Q: The target is an anti-sigma factor from Actinomycetes, possibly a single domain of it: MSVRLPAVSAYLSVLRTATAGLAARLDFTLDQIEDLRIAVDEACAMLLRHAVPGTDLLAEFELTGQEMTVRVEVNTLGVSSPNREDFAWMVLTALADDVDATSEHADHMAIVLRKRRSTARPA

The starting binder is an antibody Fv: VH: QVQLQQSGPRLVRPSQTLSLTCAISGDSINVLFGQWSWIRQSPSRGLEWLGRTSYDYRFYNEYAVSVKSRITVNPDTSRNQFTLQLNSVTPEDTALYYCARGEGSLEYGSLEYWGQGTLVTVSS VL: QSALTQPASVSGSPGQSITISCTGTSSDVGGYGLVTWYQQHPDKAPKVLLYYVKLRASGVSSRFSGSKSGNTASLTISGLQAEDQADYHCSSLTSSGSYVFGGGTKLTVL

Co-folded model of the target and the binder:
Amino acid sequence: MSVRLPAVSAYLSVLRTATAGLAARLDFTLDQIEDLRIAVDEACAMLLRHAVPGTDLLAEFELTGQEMTVRVEVNTLGVSSPNREDFAWMVLTALADDVDATSEHADHMAIVLRKRRSTARPA
Amino acid sequence: QVQLQQSGPRLVRPSQTLSLTCAISGDSINVLFGQWSWIRQSPSRGLEWLGRTSYDYRFYNEYAVSVKSRITVNPDTSRNQFTLQLNSVTPEDTALYYCARGEGSLEYGSLEYWGQGTLVTVSS
Amino acid sequence: QSALTQPASVSGSPGQSITISCTGTSSDVGGYGLVTWYQQHPDKAPKVLLYYVKLRASGVSSRFSGSKSGNTASLTISGLQAEDQADYHCSSLTSSGSYVFGGGTKLTVL
């Protein structure tokens, strides 16, 4: 499933809702849903700081087995990777099971988050 | 590295306006999603968040209910600083005042960088 | 006043574990708001220990851990050391965008 939005903060609530709704369909725990939602928010905030005004943010959601993958990307001006020493990057690595940063070219930046469903529900 | 330097008077008379300034270095006040807060601390009330100005393509202000009728927080991009104005002060406004920079996503931030603190006394 | 509720004081001996609670409502700790924990030594500004309930700030020992259940967040300090003696504050955003602190907890290391 893909969602294309203007690369501005006003539309991030749409991604928040989609992330929570899709994670709930995979029977993620409430804690896992909250963790993934925070990670998506932080990833988008990192990307929006470099996004070219007037361009789009693309979000792609993939549900495979017990794993949810969220890919978010923007067009940039010569920034193709995030600062991995930033507080936001530390949040991503702590809340998601896997975090990666990729780019298709020098004016593009993407962040990929993966979260696997817990097989046990907390009380 | 972000640093916050406070300035302003340490004694204010009742009914006057308390004005404090927080100068920012190491980052710009209009960094996207930057959050710039004023907090005070007193023995009777502990830490109390007063308000913030935050940048999201324009500045937005949010104030604590307890002071909302008396407070203004003003960003100044040309000087890279922000100010607190608290009107009609009483001795109950005596406190150690801090400015702070919030870090985090659009929904939440923690106060990672703090100014040095300014003890403000309100008395005759 | 929607201050978060913390115990006024907690004590423990070196090597023990202690837990400090922070209780709010469904409109802050229990809901939208994520909890931050601060450590404050005498005459110093608060320093962030934990972000987002459980994430340790840079340089913070793994002896500090956090959790949340319902309207209550908890800070746990294991292997208590003398330098852990300080005031500890929790905070949360509210659903209205305000930021609230707990009353603070004085930790004494015996």

Where do they meet?

A: On a helical surface of the target with an acidic stretch (Glu34, Asp35, Asp41, Glu42), several arginines and a hydrophobic patch (Phe87, Val91, Ala94, Leu95). HC and LC mark the antibody's heavy and light chains, each numbered sequentially; residues without a chain label are the target's. HC Leu32 and HC Phe33 lie against Leu48, while LC CDR2 reaches from Asp35 to the hydrophobic patch. All structures and binding changes here are computed predictions, not measurements.

Q: Does LC Y51D with LC K54R leave binding unchanged?

A: No, predicted binding goes down. Framework residue LC Tyr51 rests against Phe87, and aspartate keeps that contact but puts a charge beside a hydrophobic ring. In CDR2, arginine fails to keep LC Lys54's salt bridge to Asp35, and LC Leu55 loses Leu95. Either mutation could be responsible. The starting design remains the running best.

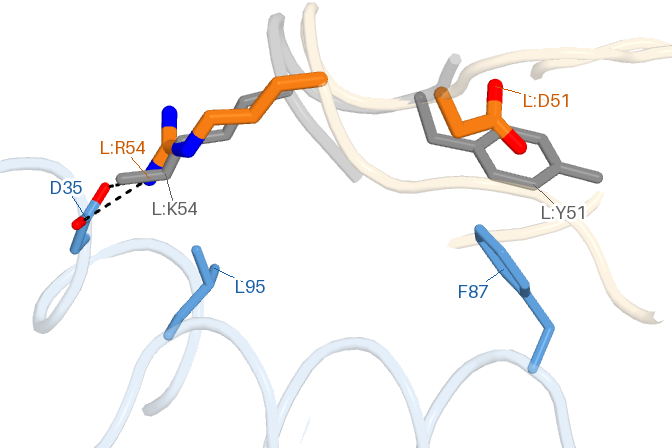
LC Y51D and LC K54R with Asp35, Phe87 and Leu95, showing old side chains in gray, new ones in orange and target residues in blue. The close-ups each come from a single predicted structure, whose polar contacts are dashed; only those that persist from model to model count as bonds in the text.

Q: How does HC E107D with LC Y52N rate: better, worse or equivalent?

A: A far worse binder, by prediction. HC Glu107 in CDR3 forms a salt bridge with Arg16, while LC Tyr52 fits against Ile38, Glu42 and Val91 and hydrogen-bonds to Glu42. Both replacements are shorter and may fall short of these partners, but the variant cannot be placed reliably, so its contacts are unknown.

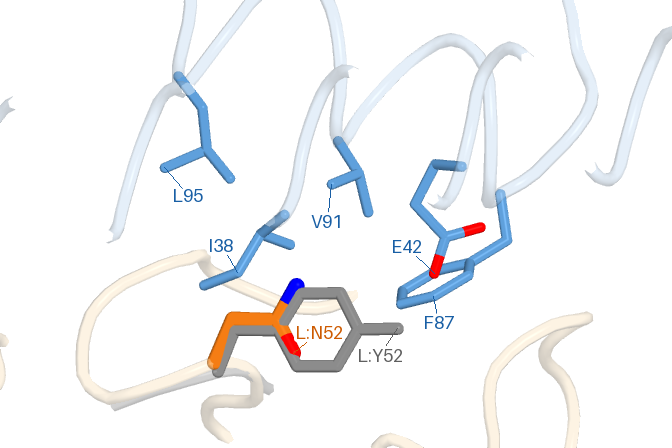
LC Y52N, with the variant laid onto the earlier pose, near Ile38, Glu42 and Val91.

Q: Is HC S105T worth pursuing?

A: Not for binding, which is predicted to stay about the same. HC Ser105 in CDR3 has a backbone hydrogen bond with Glu42, whereas threonine only grazes Asp41, Glu42 and Ala45. The extra methyl group brings no evident gain, and serine stays.

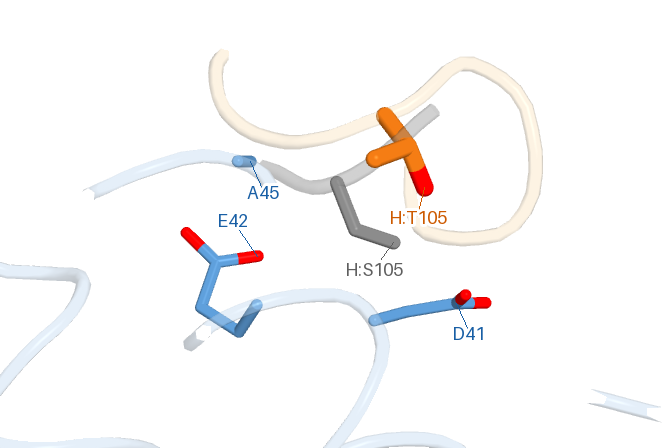
HC S105T beside Asp41, Glu42 and Ala45.

Q: Where does LC Y32R belong: stronger binder, weaker binder or no change?

A: Stronger binder, in the model. LC Tyr32 in CDR1 only brushes Arg37, and the new arginine lies near Arg16. Like charges should repel, so the contacts don't explain the gain. This design becomes the running best.

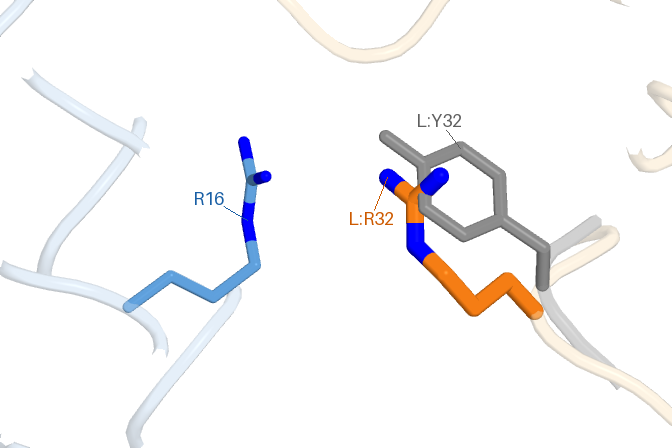
LC Y32R near Arg16.

Q: Does HC E107N tighten or loosen the modelled complex?

A: Neither; it is about the same. In the running best, HC Glu107 no longer holds a steady contact, and asparagine just reaches Arg16. With no stable salt bridge to lose, removing the charge plausibly costs little. LC Arg32 also comes near the like-charged Arg37. The glutamate is kept.

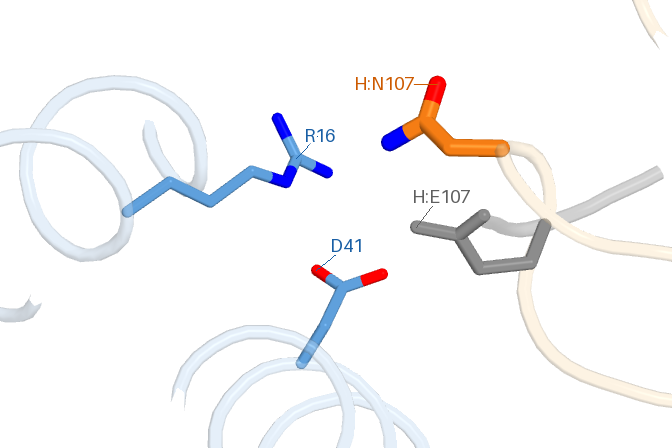
HC E107N with Arg16 and Asp41.

Q: Is HC F33Y with HC S105R a neutral change?

A: No, it is predicted to be highly detrimental. HC Phe33 in CDR1 nestles among Ser9, Ala45 and Leu48, and HC Ser105 lightly touches Asp41, Glu42 and Ala45. An added hydroxyl or a much longer side chain might crowd these places, but the variant has no dependable pose and the two effects can't be separated.

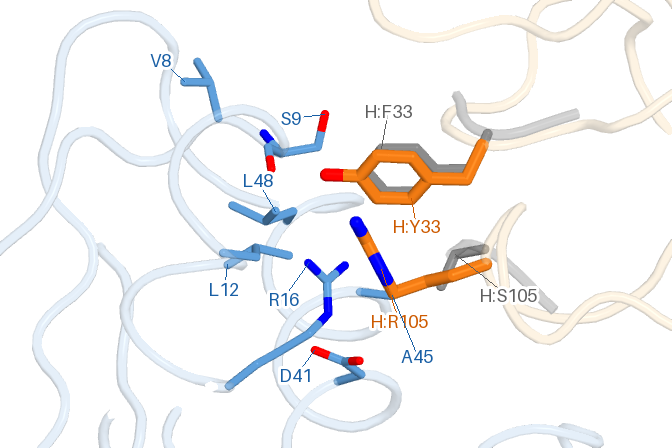
HC F33Y and HC S105R with Ser9, Arg16, Asp41, Ala45 and Leu48.

Q: Does LC L34I leave binding as it is?

A: No, computed binding drops. LC Leu34 in CDR1 leans on Ile38, while isoleucine finds no lasting contact, and the salt bridge from framework LC Lys68 to Glu34 disappears too. Isoleucine is similarly hydrophobic but branches nearer the backbone, so shape seems to matter here. Leucine stays.

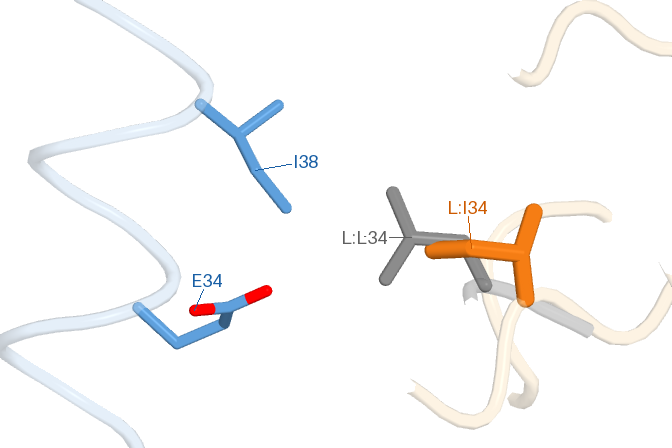
LC L34I with Glu34 and Ile38.

Q: Evaluate HC E112F with LC L55F: better, worse or equivalent?

A: Worse, according to the prediction. HC Glu112 in CDR3 has no stable partner, and phenylalanine there reaches Phe87. However, LC Leu55 covers Val91, Ala94 and Leu95, and its bulkier replacement gives up Val91. The salt bridges from LC Lys54 to Asp35 and LC Lys68 to Glu34 also go, and LC Arg32 approaches Arg37. These costs may outweigh the new contact. Neither mutation is kept.

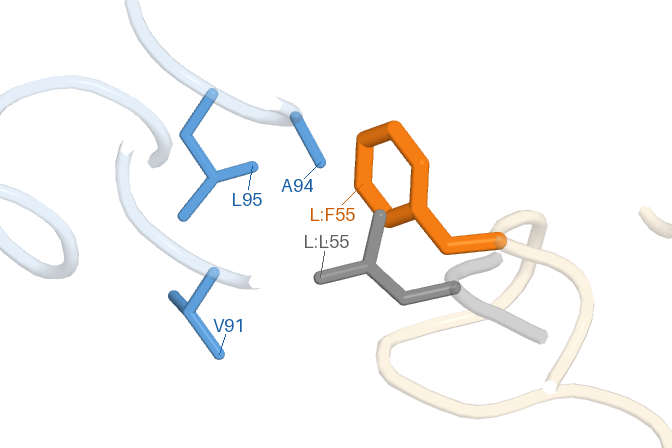
LC L55F against Val91, Ala94 and Leu95.

Q: Is the HC Y57M variant worth pursuing?

A: Not for binding; the prediction hardly moves. HC Tyr57 in CDR2 only skims Ala7 in the running best, and methionine makes no persistent contact, which suggests a peripheral position. The bridge from LC Lys68 to Glu34 is lost again, apparently at little cost. Tyrosine stays.

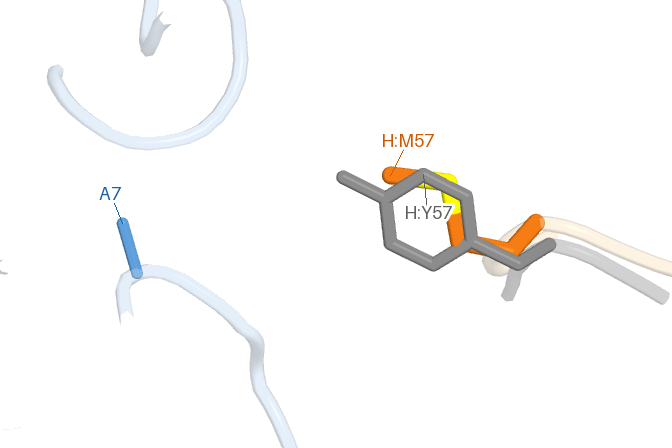
HC Y57M near Ala7.

Q: Sort HC E112Y: stronger, weaker or no change?

A: A stronger predicted binder. Tyrosine settles against Phe87, where glutamate offers no steady contact, and an aromatic ring probably suits that hydrophobic neighbor better than a charge does. HC Ser105 gains a hydrogen bond to Asp41, HC Glu107 meets Arg16 and LC Tyr52 meets Phe87, though LC Lys68 loses Glu34. This hints that LC L55F was the liability in the earlier pair, although phenylalanine and tyrosine need not behave alike. HC E112Y joins LC Y32R in the running best.

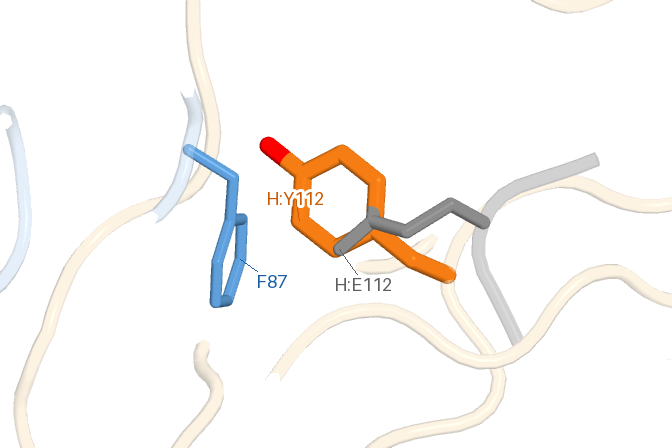
HC E112Y beside Phe87.

Q: In the model, does HC L32H tighten or loosen the complex?

A: It loosens the modelled complex. HC Leu32 in CDR1 lies along Leu48 and Arg49, with a backbone hydrogen bond to Arg49. Histidine retains only the packing against Arg49. Its polar ring is probably a poorer match for Leu48, and leucine is retained.

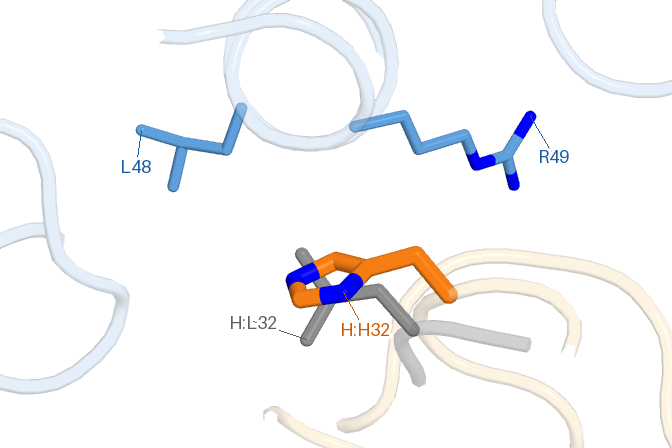
HC L32H with Leu48 and Arg49.

Q: Is LC Y51W neutral as far as binding goes?

A: No, it is computed to be detrimental. Tryptophan keeps the tyrosine's contact with Phe87 and adds Val91, and other packing appears, including HC Leu106 against Ala45. But HC Glu103 leaves Phe87, and hydrogen bonds from HC Ser105 to Asp41 and HC Tyr108 to Arg37 break. The larger ring may unsettle HC CDR3, so added packing need not mean improvement. Tyrosine stays.

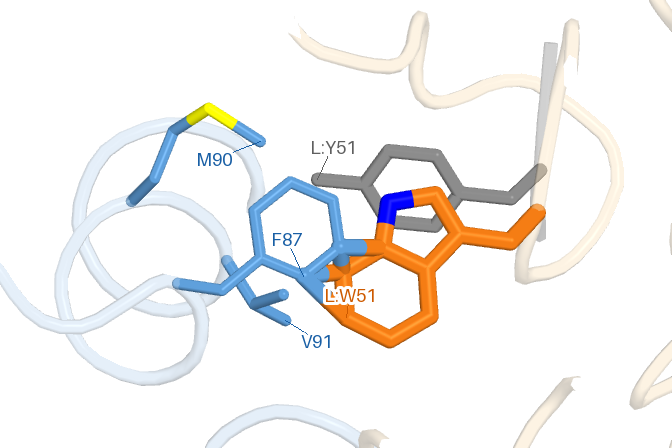
LC Y51W with Phe87, Met90 and Val91.

Q: Does HC S105T with HC S110T leave binding unchanged?

A: No, predicted binding goes up. HC Thr105 keeps the hydrogen bond to Asp41 and trades the backbone bond with Glu42 for packing against both acids. Further along CDR3, HC Thr110 reaches Phe87, where serine has no steady contact. LC Tyr51 gains Val91, while HC Tyr108 loses its bond to Arg37. The earlier neutral result for HC S105T points toward HC S110T or the combination, but the background has changed, so credit is uncertain. Both are carried forward.

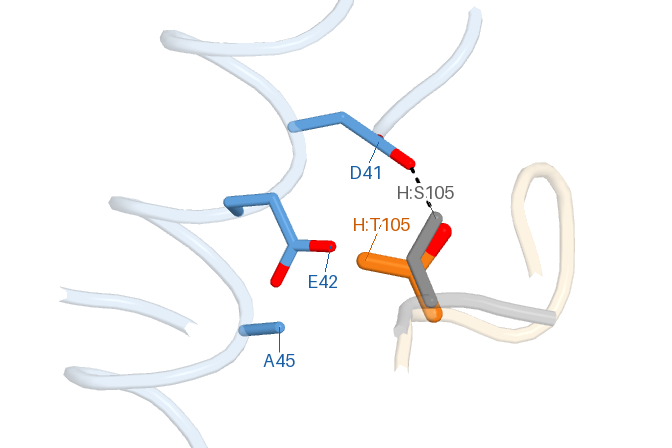
HC S105T among Asp41, Glu42 and Ala45.

Q: Is HC L32E with LC L55V better, worse or equivalent?

A: A worse binder in the model. Like histidine, glutamate at HC position 32 touches Arg49 but loses Leu48 and the backbone hydrogen bond. Valine at LC position 55 keeps Ala94 and exchanges Leu95 for Met90. HC Glu107 also nears the like-charged Asp41. Hydrogen bonds gained from HC Tyr108 to Arg37 and from LC Tyr51 to the Phe87 backbone apparently don't compensate. Both leucines stay.

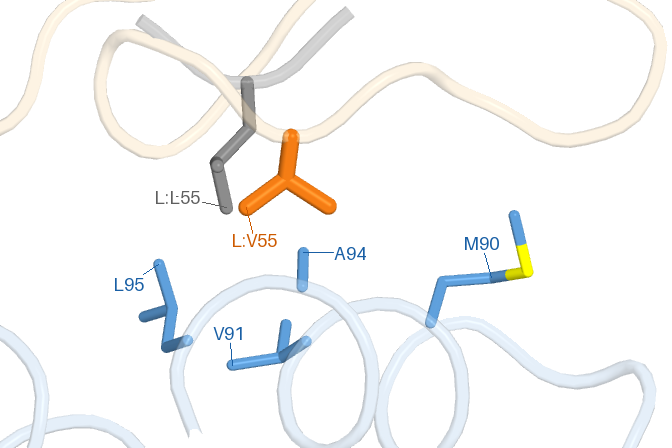
LC L55V with Met90, Val91, Ala94 and Leu95.

Q: Is HC G104Q worth pursuing for binding?

A: No, it is expected to bind far worse. HC Gly104 in CDR3 sits just within reach of Glu42, Arg49 and Phe87. Glutamine finds no stable partner, and neighboring HC Thr105 loses its hydrogen bond to Asp41 and its packing against Asp41 and Glu42. The loop probably needs glycine's small size or backbone freedom here, and glycine is kept.

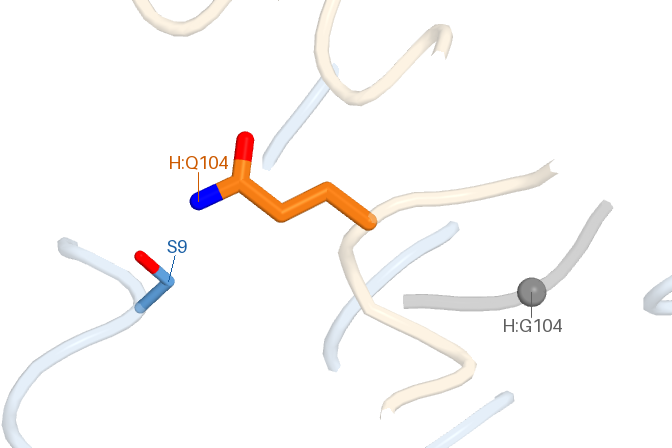
HC G104Q, with the old binder laid onto the new pose, shown with Ser9.

Q: Which bin takes HC G102D with HC G109S: stronger, weaker or no change?

A: Stronger, as predicted. Neither CDR3 position has a steady target contact before or after, while HC Leu32 loses Leu48 and LC Tyr52 loses its hydrogen bond to Glu42. The contacts don't account for the gain. Replacing glycines might steady the loop, but that is conjecture. Both mutations enter the running best.

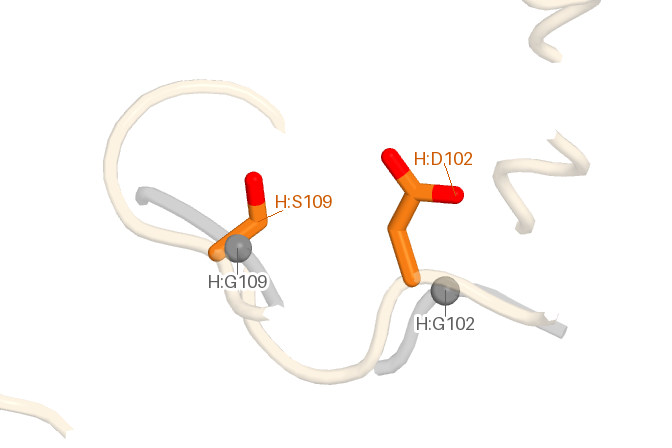
HC G102D and HC G109S, with no target residue close enough to draw.

Q: Is HC E103I with HC T105R a neutral change?

A: No, the prediction is that it's detrimental. Isoleucine touches Phe87 as HC Glu103 does. Arginine replaces HC Thr105's hydrogen bond and close packing with a salt bridge to Asp41, but brings its positive charge near Arg16. HC Glu107 switches its salt bridge from Arg16 to Arg37, and HC Phe33 loses Arg49, though HC Leu32 regains Leu48. Both designs with arginine at HC position 105 fare worse, suggesting a poor fit, but neither isolates it. The running best stands.

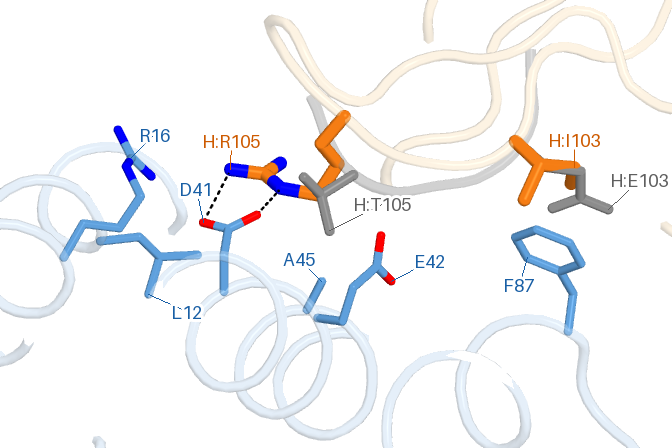
HC E103I and HC T105R with Arg16, Asp41, Glu42 and Phe87.

Q: Which design is best overall?

A: The one carrying LC Y32R with HC G102D, S105T, G109S, S110T and E112Y: VH: QVQLQQSGPRLVRPSQTLSLTCAISGDSINVLFGQWSWIRQSPSRGLEWLGRTSYDYRFYNEYAVSVKSRITVNPDTSRNQFTLQLNSVTPEDTALYYCARDEGTLEYSTLYYWGQGTLVTVSS VL: QSALTQPASVSGSPGQSITISCTGTSSDVGGRGLVTWYQQHPDKAPKVLLYYVKLRASGVSSRFSGSKSGNTASLTISGLQAEDQADYHCSSLTSSGSYVFGGGTKLTVL

It is predicted to bind far better than the start, and its interface is modelled with confidence.

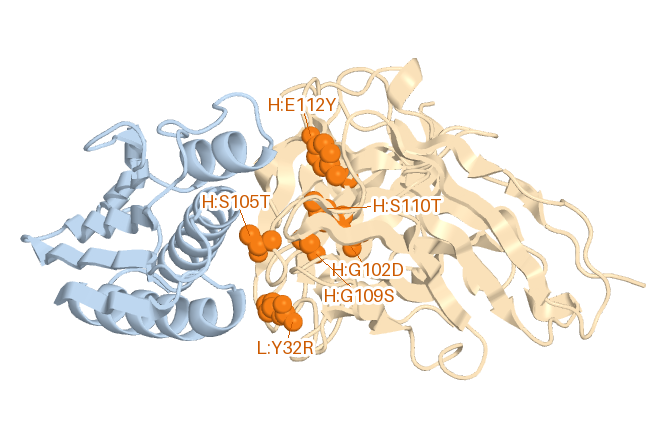
The whole final complex, with the target pale blue, the binder pale orange and side chains that differ from the start as orange spheres.

Q: What does this target want from a binder?

A: The predictions favor surrounding Phe87, with tyrosine at HC position 112 alongside HC Thr110, HC Glu103 and LC Tyr51. LC Tyr52 and LC Leu55 cover the rest of the hydrophobic patch, and HC Leu32 and HC Phe33 supply hydrophobic packing around Leu48 and Arg49. Among polar contacts, they favor a compact hydroxyl side chain at HC position 105 for Asp41, and the best design retains LC Lys54 for Asp35 and HC Asp56 for Ser9. HC Glu107 pairs with Arg16, though its charge is dispensable in an earlier design, and HC Tyr108 lies across Arg16, Ile38 and Asp41. LC Arg32 and the pairing of HC Asp102 with HC Ser109 are favored for reasons the contacts don't reveal.

The predictions argue against glutamine in place of HC Gly104, polar replacements for HC Leu32, isoleucine at LC position 34 and tryptophan at LC position 51. Less certainly, since the evidence comes from paired mutations, they also discourage arginine at HC position 105, shortening LC Tyr52 and resizing LC Leu55.